# Nanobody variants against the RsbRD N-terminal domain

The target was an RsbT co-antagonist protein RsbRD N-terminal domain-containing protein from Chlorobiaceae, possibly represented here by a single domain. Its site comprised two helical stretches and an adjoining loop.

Target sequence: MNREIVQLIREKRQIVLDQWKGYVLSLFPSAMKSATPIAQAIEHGLGDVLDSFETTPEKRTAALSGVIRILAVQSFSPSKSMSVFFALRSILREIGGSGKRQIKQKHWDEFQTSMEQLTLEAFDSYMVHREKIYQLKVDESLRQSFMTRRGTRA

Starting nanobody (VHH, 121 residues): EVQLVESGGGLVQPGGSLRLSCAASGFPDFAYLVIGWVRRAPGKGEELVAYIWVRTGKTDYADSVKGRFTISADISKNTAYLQMNSLRVEDTAVYYCAKLLTWSHLERDHWGQGTLVTVSS

Residues are numbered sequentially along each chain, not by an antibody scheme. Initially, the binder's CDR1 loop lay near target Ser90, CDR2 near target Tyr23 and Ser26, and CDR3 near target Gln19 and Glu94. All structures, and all gains, losses and neutral effects, were computed rather than measured. Each round mutated the best binder so far, the working design, and was compared with it.

## Round 1: Tyr32→Phe + Trp103→Phe

Binder Tyr32 rested against target Tyr23, Phe86, Ala87 and Ser90, while binder Trp103 contacted target Gln19 and Gly22. In summary, the pair was a predicted setback and was dropped. The variant could not be placed reliably on the target, and neither mutation could be blamed individually.

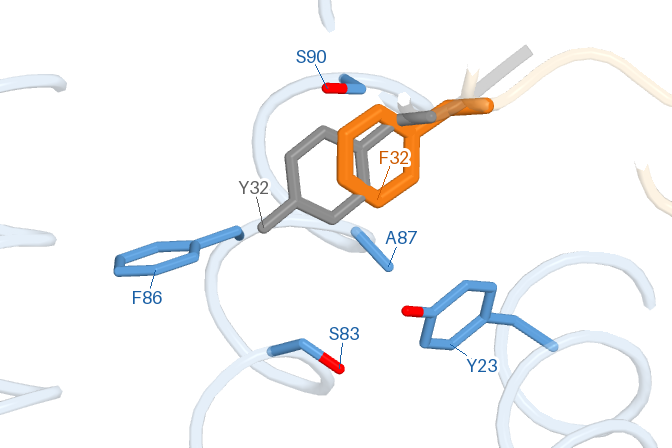
Tyr32→Phe, with the old side chain gray, the new one orange, and target Tyr23, Phe86, Ala87 and Ser90 blue. Here and below, any dashes link polar atoms that lie close in one sampled model; the discussion ignores those that don't recur across predictions.

## Round 2: Tyr32→Trp

Binder Tyr32, beside target Tyr23 and Phe86, was changed alone. Tryptophan yielded a looser predicted binder, so tyrosine stayed. No dependable binding geometry emerged, but the double ring may have been too bulky for this patch.

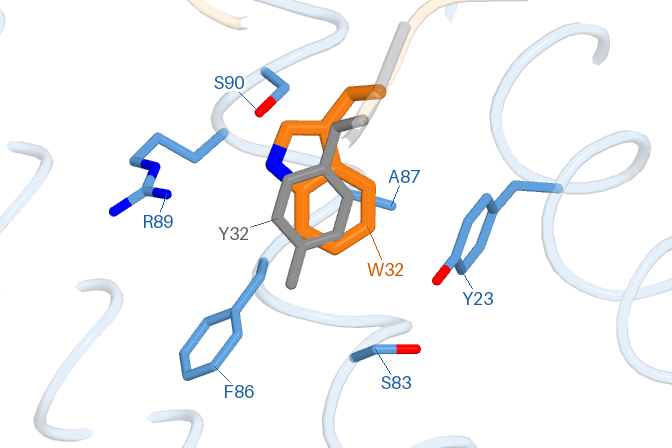
Tyr32→Trp among target Tyr23, Phe86, Ala87, Arg89 and Ser90.

## Round 3: Arg108→Phe

Binder Arg108, in CDR3, had no consistent contact with the target. When evaluated, the mutation helped predicted binding and entered the working design. Phe108 made no lasting contact either, but the backbones of binder Trp103 and Ser104 gained hydrogen bonds to target Asp18. This suggested an indirect effect on the shape of CDR3.

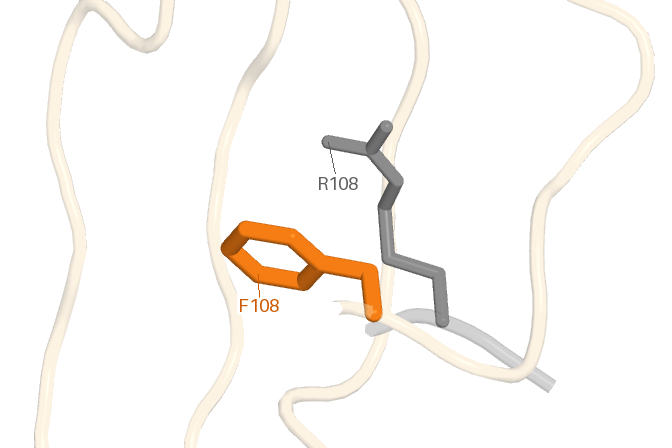
Arg108→Phe, with no target residue near enough to be drawn.

## Round 4: Tyr32→Leu + Lys58→Tyr + Ser104→Tyr

Binder Tyr32 lay on the patch around target Phe86. Binder Lys58 touched target Ser26 and hydrogen-bonded to the target backbone at Phe28 and Pro29, while binder Ser104 bonded to target Asp18. The variant was expected to bind far less tightly than the working design and was discarded. Its placement was uncertain. Losing an aromatic ring or crowding either polar contact could have been responsible.

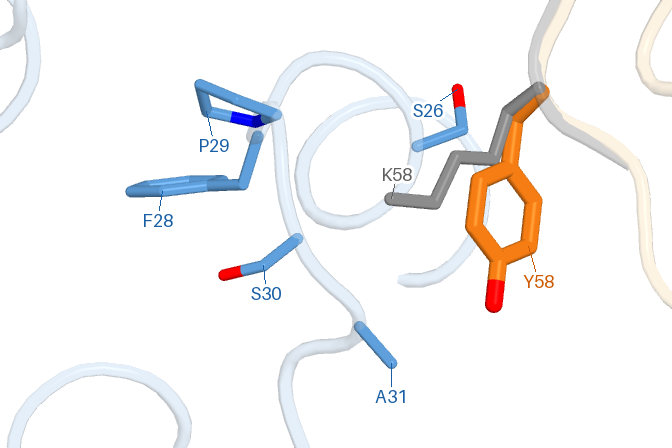
Lys58→Tyr, laid onto the earlier design's pose, beside target Ser26, Phe28, Pro29 and Ser30.

## Round 5: Tyr32→Phe + Lys58→Arg

Binder Tyr32 met target Tyr23, Phe86, Ala87 and Ser90, and binder Lys58 reached target Ser26, Phe28 and Pro29. The pair amounted to a predicted improvement and was carried forward. Phe32 kept the same neighbours, while Arg58 preserved the bonds to the target backbone and also rested against target Ser30. Binder Asp109 came near the like-charged target Glu94. Shedding a hydroxyl may have suited the largely nonpolar patch, although this round did not separate the two mutations.

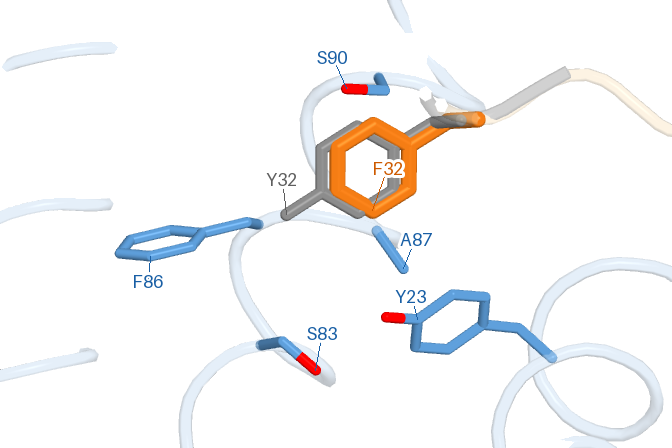
Tyr32→Phe beside target Tyr23, Phe86, Ala87 and Ser90.

## Round 6: Leu101→Lys

Binder Leu101 hydrogen-bonded through its backbone to target Gln19. Lysine yielded a much looser predicted binder and was not kept. The complex was too uncertain to interpret. Because lysine offers the same backbone groups, the loss probably came from exchanging a hydrophobic side chain for a charged one near target Ile15.

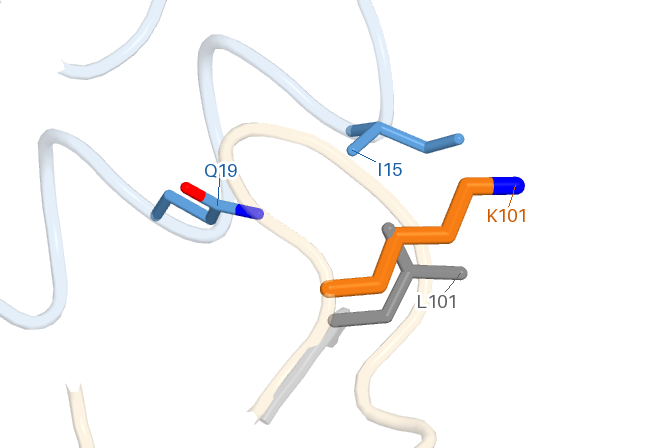
Leu101→Lys, laid onto the earlier design's pose, near target Ile15 and Gln19.

## Round 7: Phe32→Tyr + Thr102→Ser

Binder Phe32 occupied the patch around target Tyr23 and Phe86, and binder Thr102 only grazed target Ile15 and Asp18. Evaluated together, the mutations hurt predicted binding severely and were dropped. Tyr32 met the same patch, and Ser102 brushed target Asp18 and Gln19. Elsewhere, binder Asp29 and Thr56 lost their packing against target Ser90 and Ser26, respectively, suggesting a less snug fit.

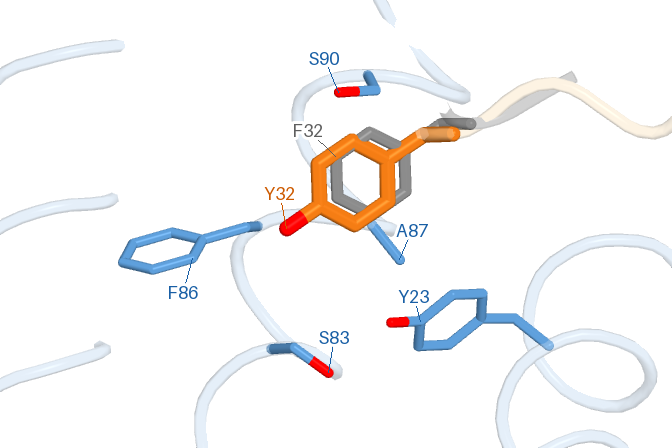
Phe32→Tyr among target Tyr23, Phe86, Ala87 and Ser90.

## Round 8: Arg55→Phe + Leu101→Asp

Binder Arg55 lightly touched target Tyr23 and Ser83, and the backbone of binder Leu101 bonded to target Gln19. The variant was predicted to bind much less tightly, leaving the working design unchanged. No reliable arrangement was found. As in round 6, a charge at binder position 101 was a plausible cause, though Phe55 may have contributed.

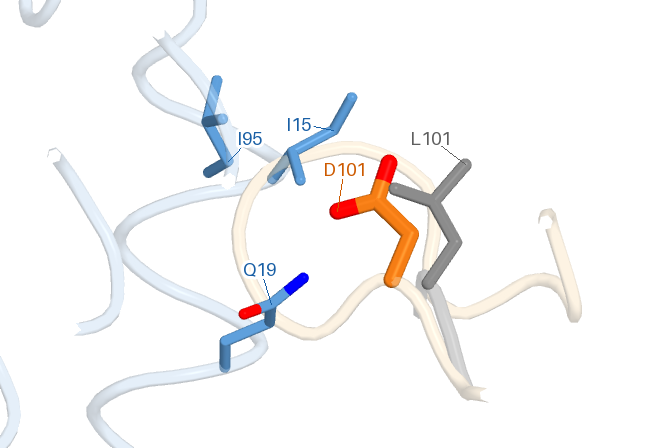
Leu101→Asp, laid onto the earlier design's pose, near target Ile15, Gln19 and Ile95.

## Round 9: Asp29→His + Thr102→His

Binder Asp29 lay against target Ser90 and hydrogen-bonded to it, while binder Thr102 skimmed target Ile15 and Asp18. The computed result was a large setback, and neither mutation was kept. The nanobody sat differently, with His29 lacking a stable partner and His102 just reaching target Tyr134. The bond to target Ser90 may have helped orient the binder, but either histidine could have driven the change.

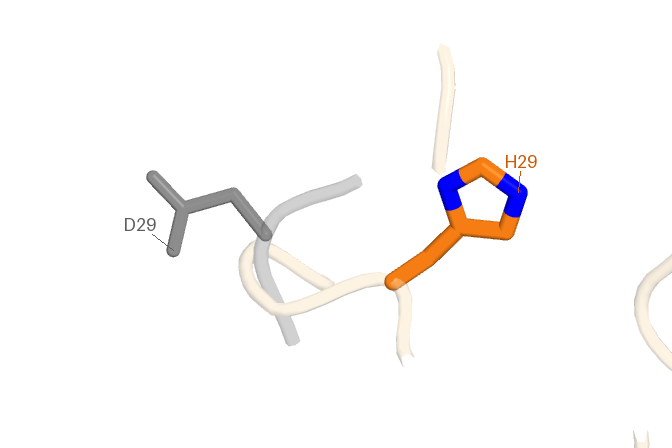
Asp29→His, with the old binder laid onto the new pose and no target residue close enough to be drawn.

## Round 10: Phe32→Tyr

Binder Phe32, against target Tyr23, Phe86, Ala87 and Ser90, was now mutated alone. Tyrosine yielded a far looser predicted binder, so phenylalanine stayed. The ring kept its neighbours, but the nanobody shifted. Target Glu94 lost its salt bridge with binder Lys99 and its contact with binder Phe27, and binder Thr56 no longer packed against target Ser26. Accommodating the hydroxyl apparently displaced the binder, which could also account for round 7.

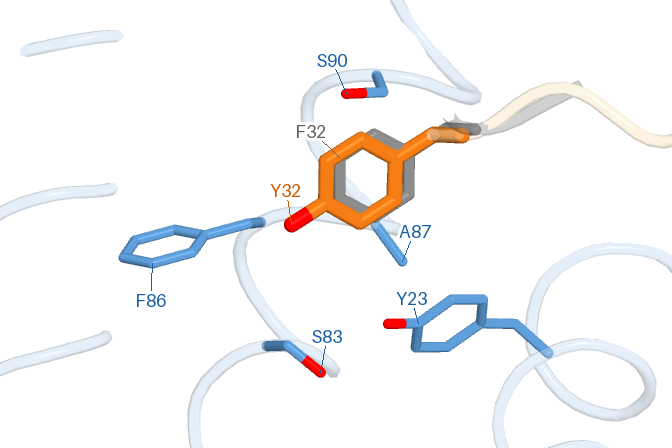
Phe32→Tyr beside target Tyr23, Ser83, Phe86, Ala87 and Ser90.

## Round 11: Arg55→Val

Binder Arg55 made only glancing contact with target Tyr23 and Ser83. On evaluation, valine hurt predicted binding and was set aside. Val55 settled against target Tyr23, but binder Thr56 lost its packing with target Ser26. The branched side chain may have disturbed its neighbour in CDR2.

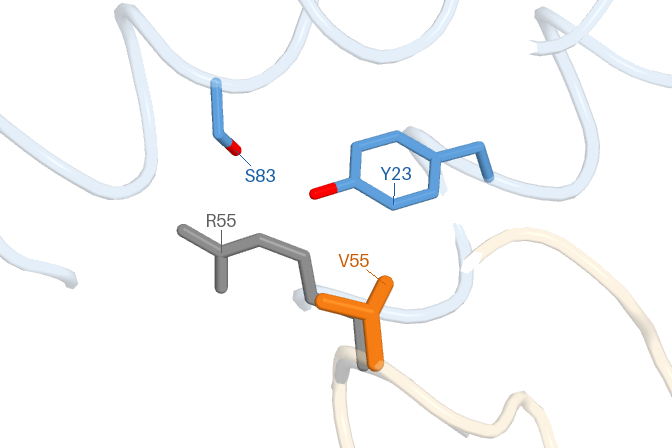
Arg55→Val near target Tyr23 and Ser83.

## Round 12: Trp53→Phe + Thr102→Ser + His105→Lys

Binder Trp53 covered target Gly22, Tyr23 and Ser26, binder Thr102 grazed target Ile15 and Asp18, and binder His105 had no regular target partner. The variant was expected to bind more tightly and became the working design. Each new residue kept its predecessor's pattern, so the contacts did not explain the gain or single out a mutation.

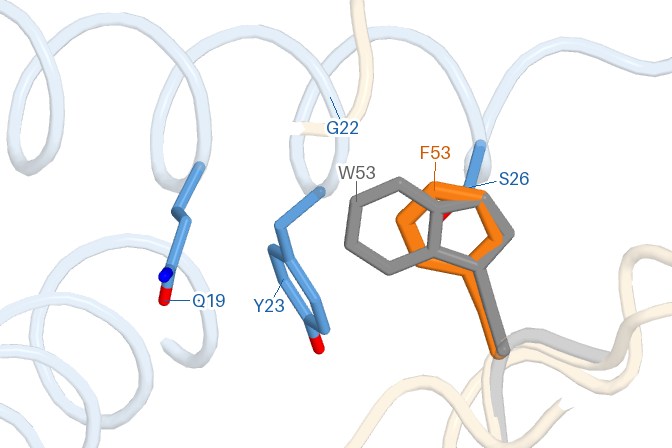
Trp53→Phe beside target Gln19, Gly22, Tyr23 and Ser26.

## Round 13: Arg58→Lys

Binder Arg58 lay against target Ser26 and Ser30 and bonded to the target backbone at Phe28 and Pro29. Overall, the mutation was a predicted improvement and was retained. Lys58 hydrogen-bonded to the backbone of target Phe28, Pro29 and Ser30 and touched target Ser26 and Met32. Binder Phe53 and Trp103 also gained contact with that methionine. Lysine's compact amine probably fitted the loop better than arginine's broad guanidinium group.

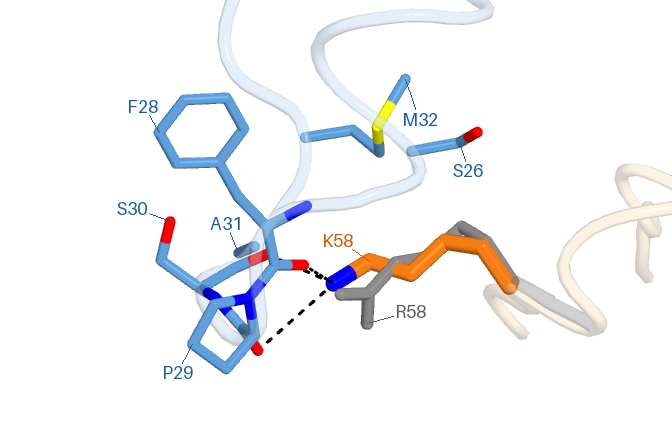
Arg58→Lys beside target Ser26, Phe28, Pro29, Ser30 and Met32.

## Round 14: Ser104→Thr

Binder Ser104 hydrogen-bonded to target Asp18 through both backbone and side chain. Threonine yielded a roughly equivalent predicted binder, and the working design kept serine. Thr104 retained only the side-chain bond, suggesting that a small hydroxyl-bearing residue was sufficient.

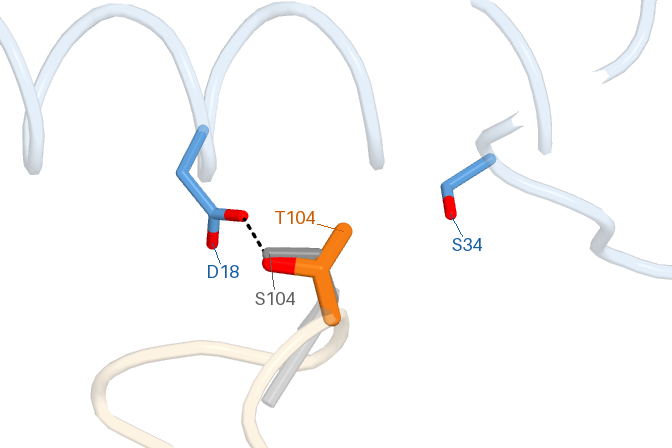
Ser104→Thr near target Asp18 and Ser34.

## Round 15: Lys58→Thr

Binder Lys58 touched target Ser26 and Met32 and bonded to the target backbone from Phe28 to Ser30. When evaluated, threonine hurt predicted binding and was not adopted. Thr58 reached only target Ser26, resting against it and bonding to its backbone, while binder Phe53 and Trp103 lost contact with target Met32. Threonine was probably too short to hold the loop.

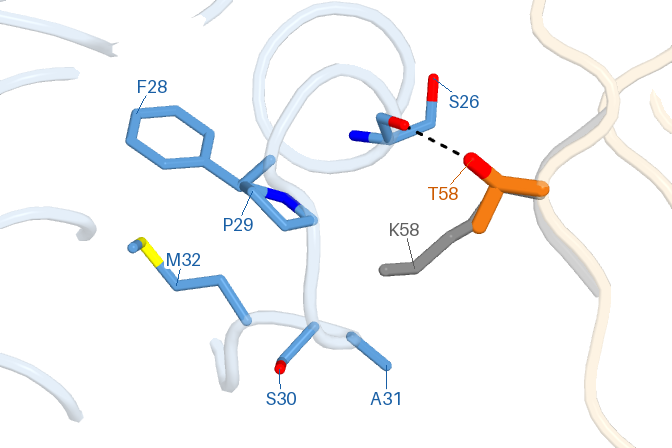
Lys58→Thr beside target Ser26, Phe28, Pro29, Ser30 and Met32.

## Final design: Tyr32→Phe + Trp53→Phe + Thr102→Ser + His105→Lys + Arg108→Phe

The working design from round 13 was the best overall. It was predicted to bind far better than the starting nanobody, and its interface was modelled with confidence.

Final sequence: EVQLVESGGGLVQPGGSLRLSCAASGFPDFAFLVIGWVRRAPGKGEELVAYIFVRTGKTDYADSVKGRFTISADISKNTAYLQMNSLRVEDTAVYYCAKLLSWSKLEFDHWGQGTLVTVSS

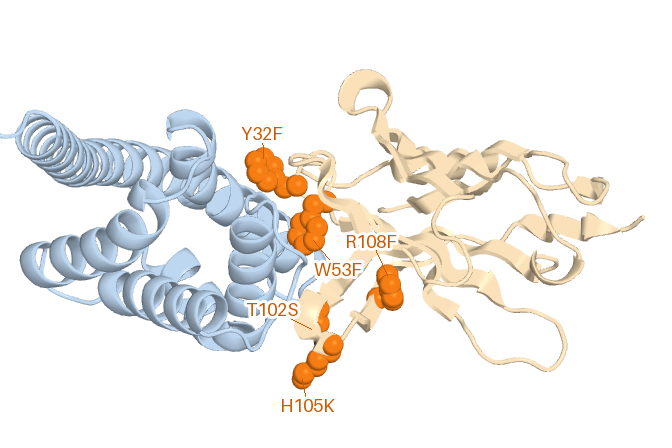
The final complex, with the target pale blue, the binder pale orange and side chains that differ from the start as orange spheres.

## What the predictions favored

The clearest preferences lay at binder positions 32 and 58. Phenylalanine at 32 suited the patch of target Tyr23, Phe86, Ala87 and Ser90. Lysine at 58 outperformed arginine and threonine, apparently by reaching the backbone of the target loop and helping target Met32 meet binder Phe53 and Trp103.

In CDR3, the predictions favored hydrophobic Leu101 against target Ile15, and serine or threonine at binder position 104 to bond with target Asp18. Binder Trp103 spanned the target helix and loop, while binder Phe108 seemed to help indirectly. Binder Asp29, Thr56 and Lys99 supplied polar links to target Ser90, Ser26 and Glu94, respectively, although none of these three was mutated alone.

On the binder, the predictions argued against tyrosine or tryptophan at 32, a charge at 101, a short side chain at 58 and valine at 55. Phe103, Leu32, Tyr58, Tyr104, Phe55 and histidines at 29 and 102 appeared only in unfavorable combinations, so their individual costs remained unresolved.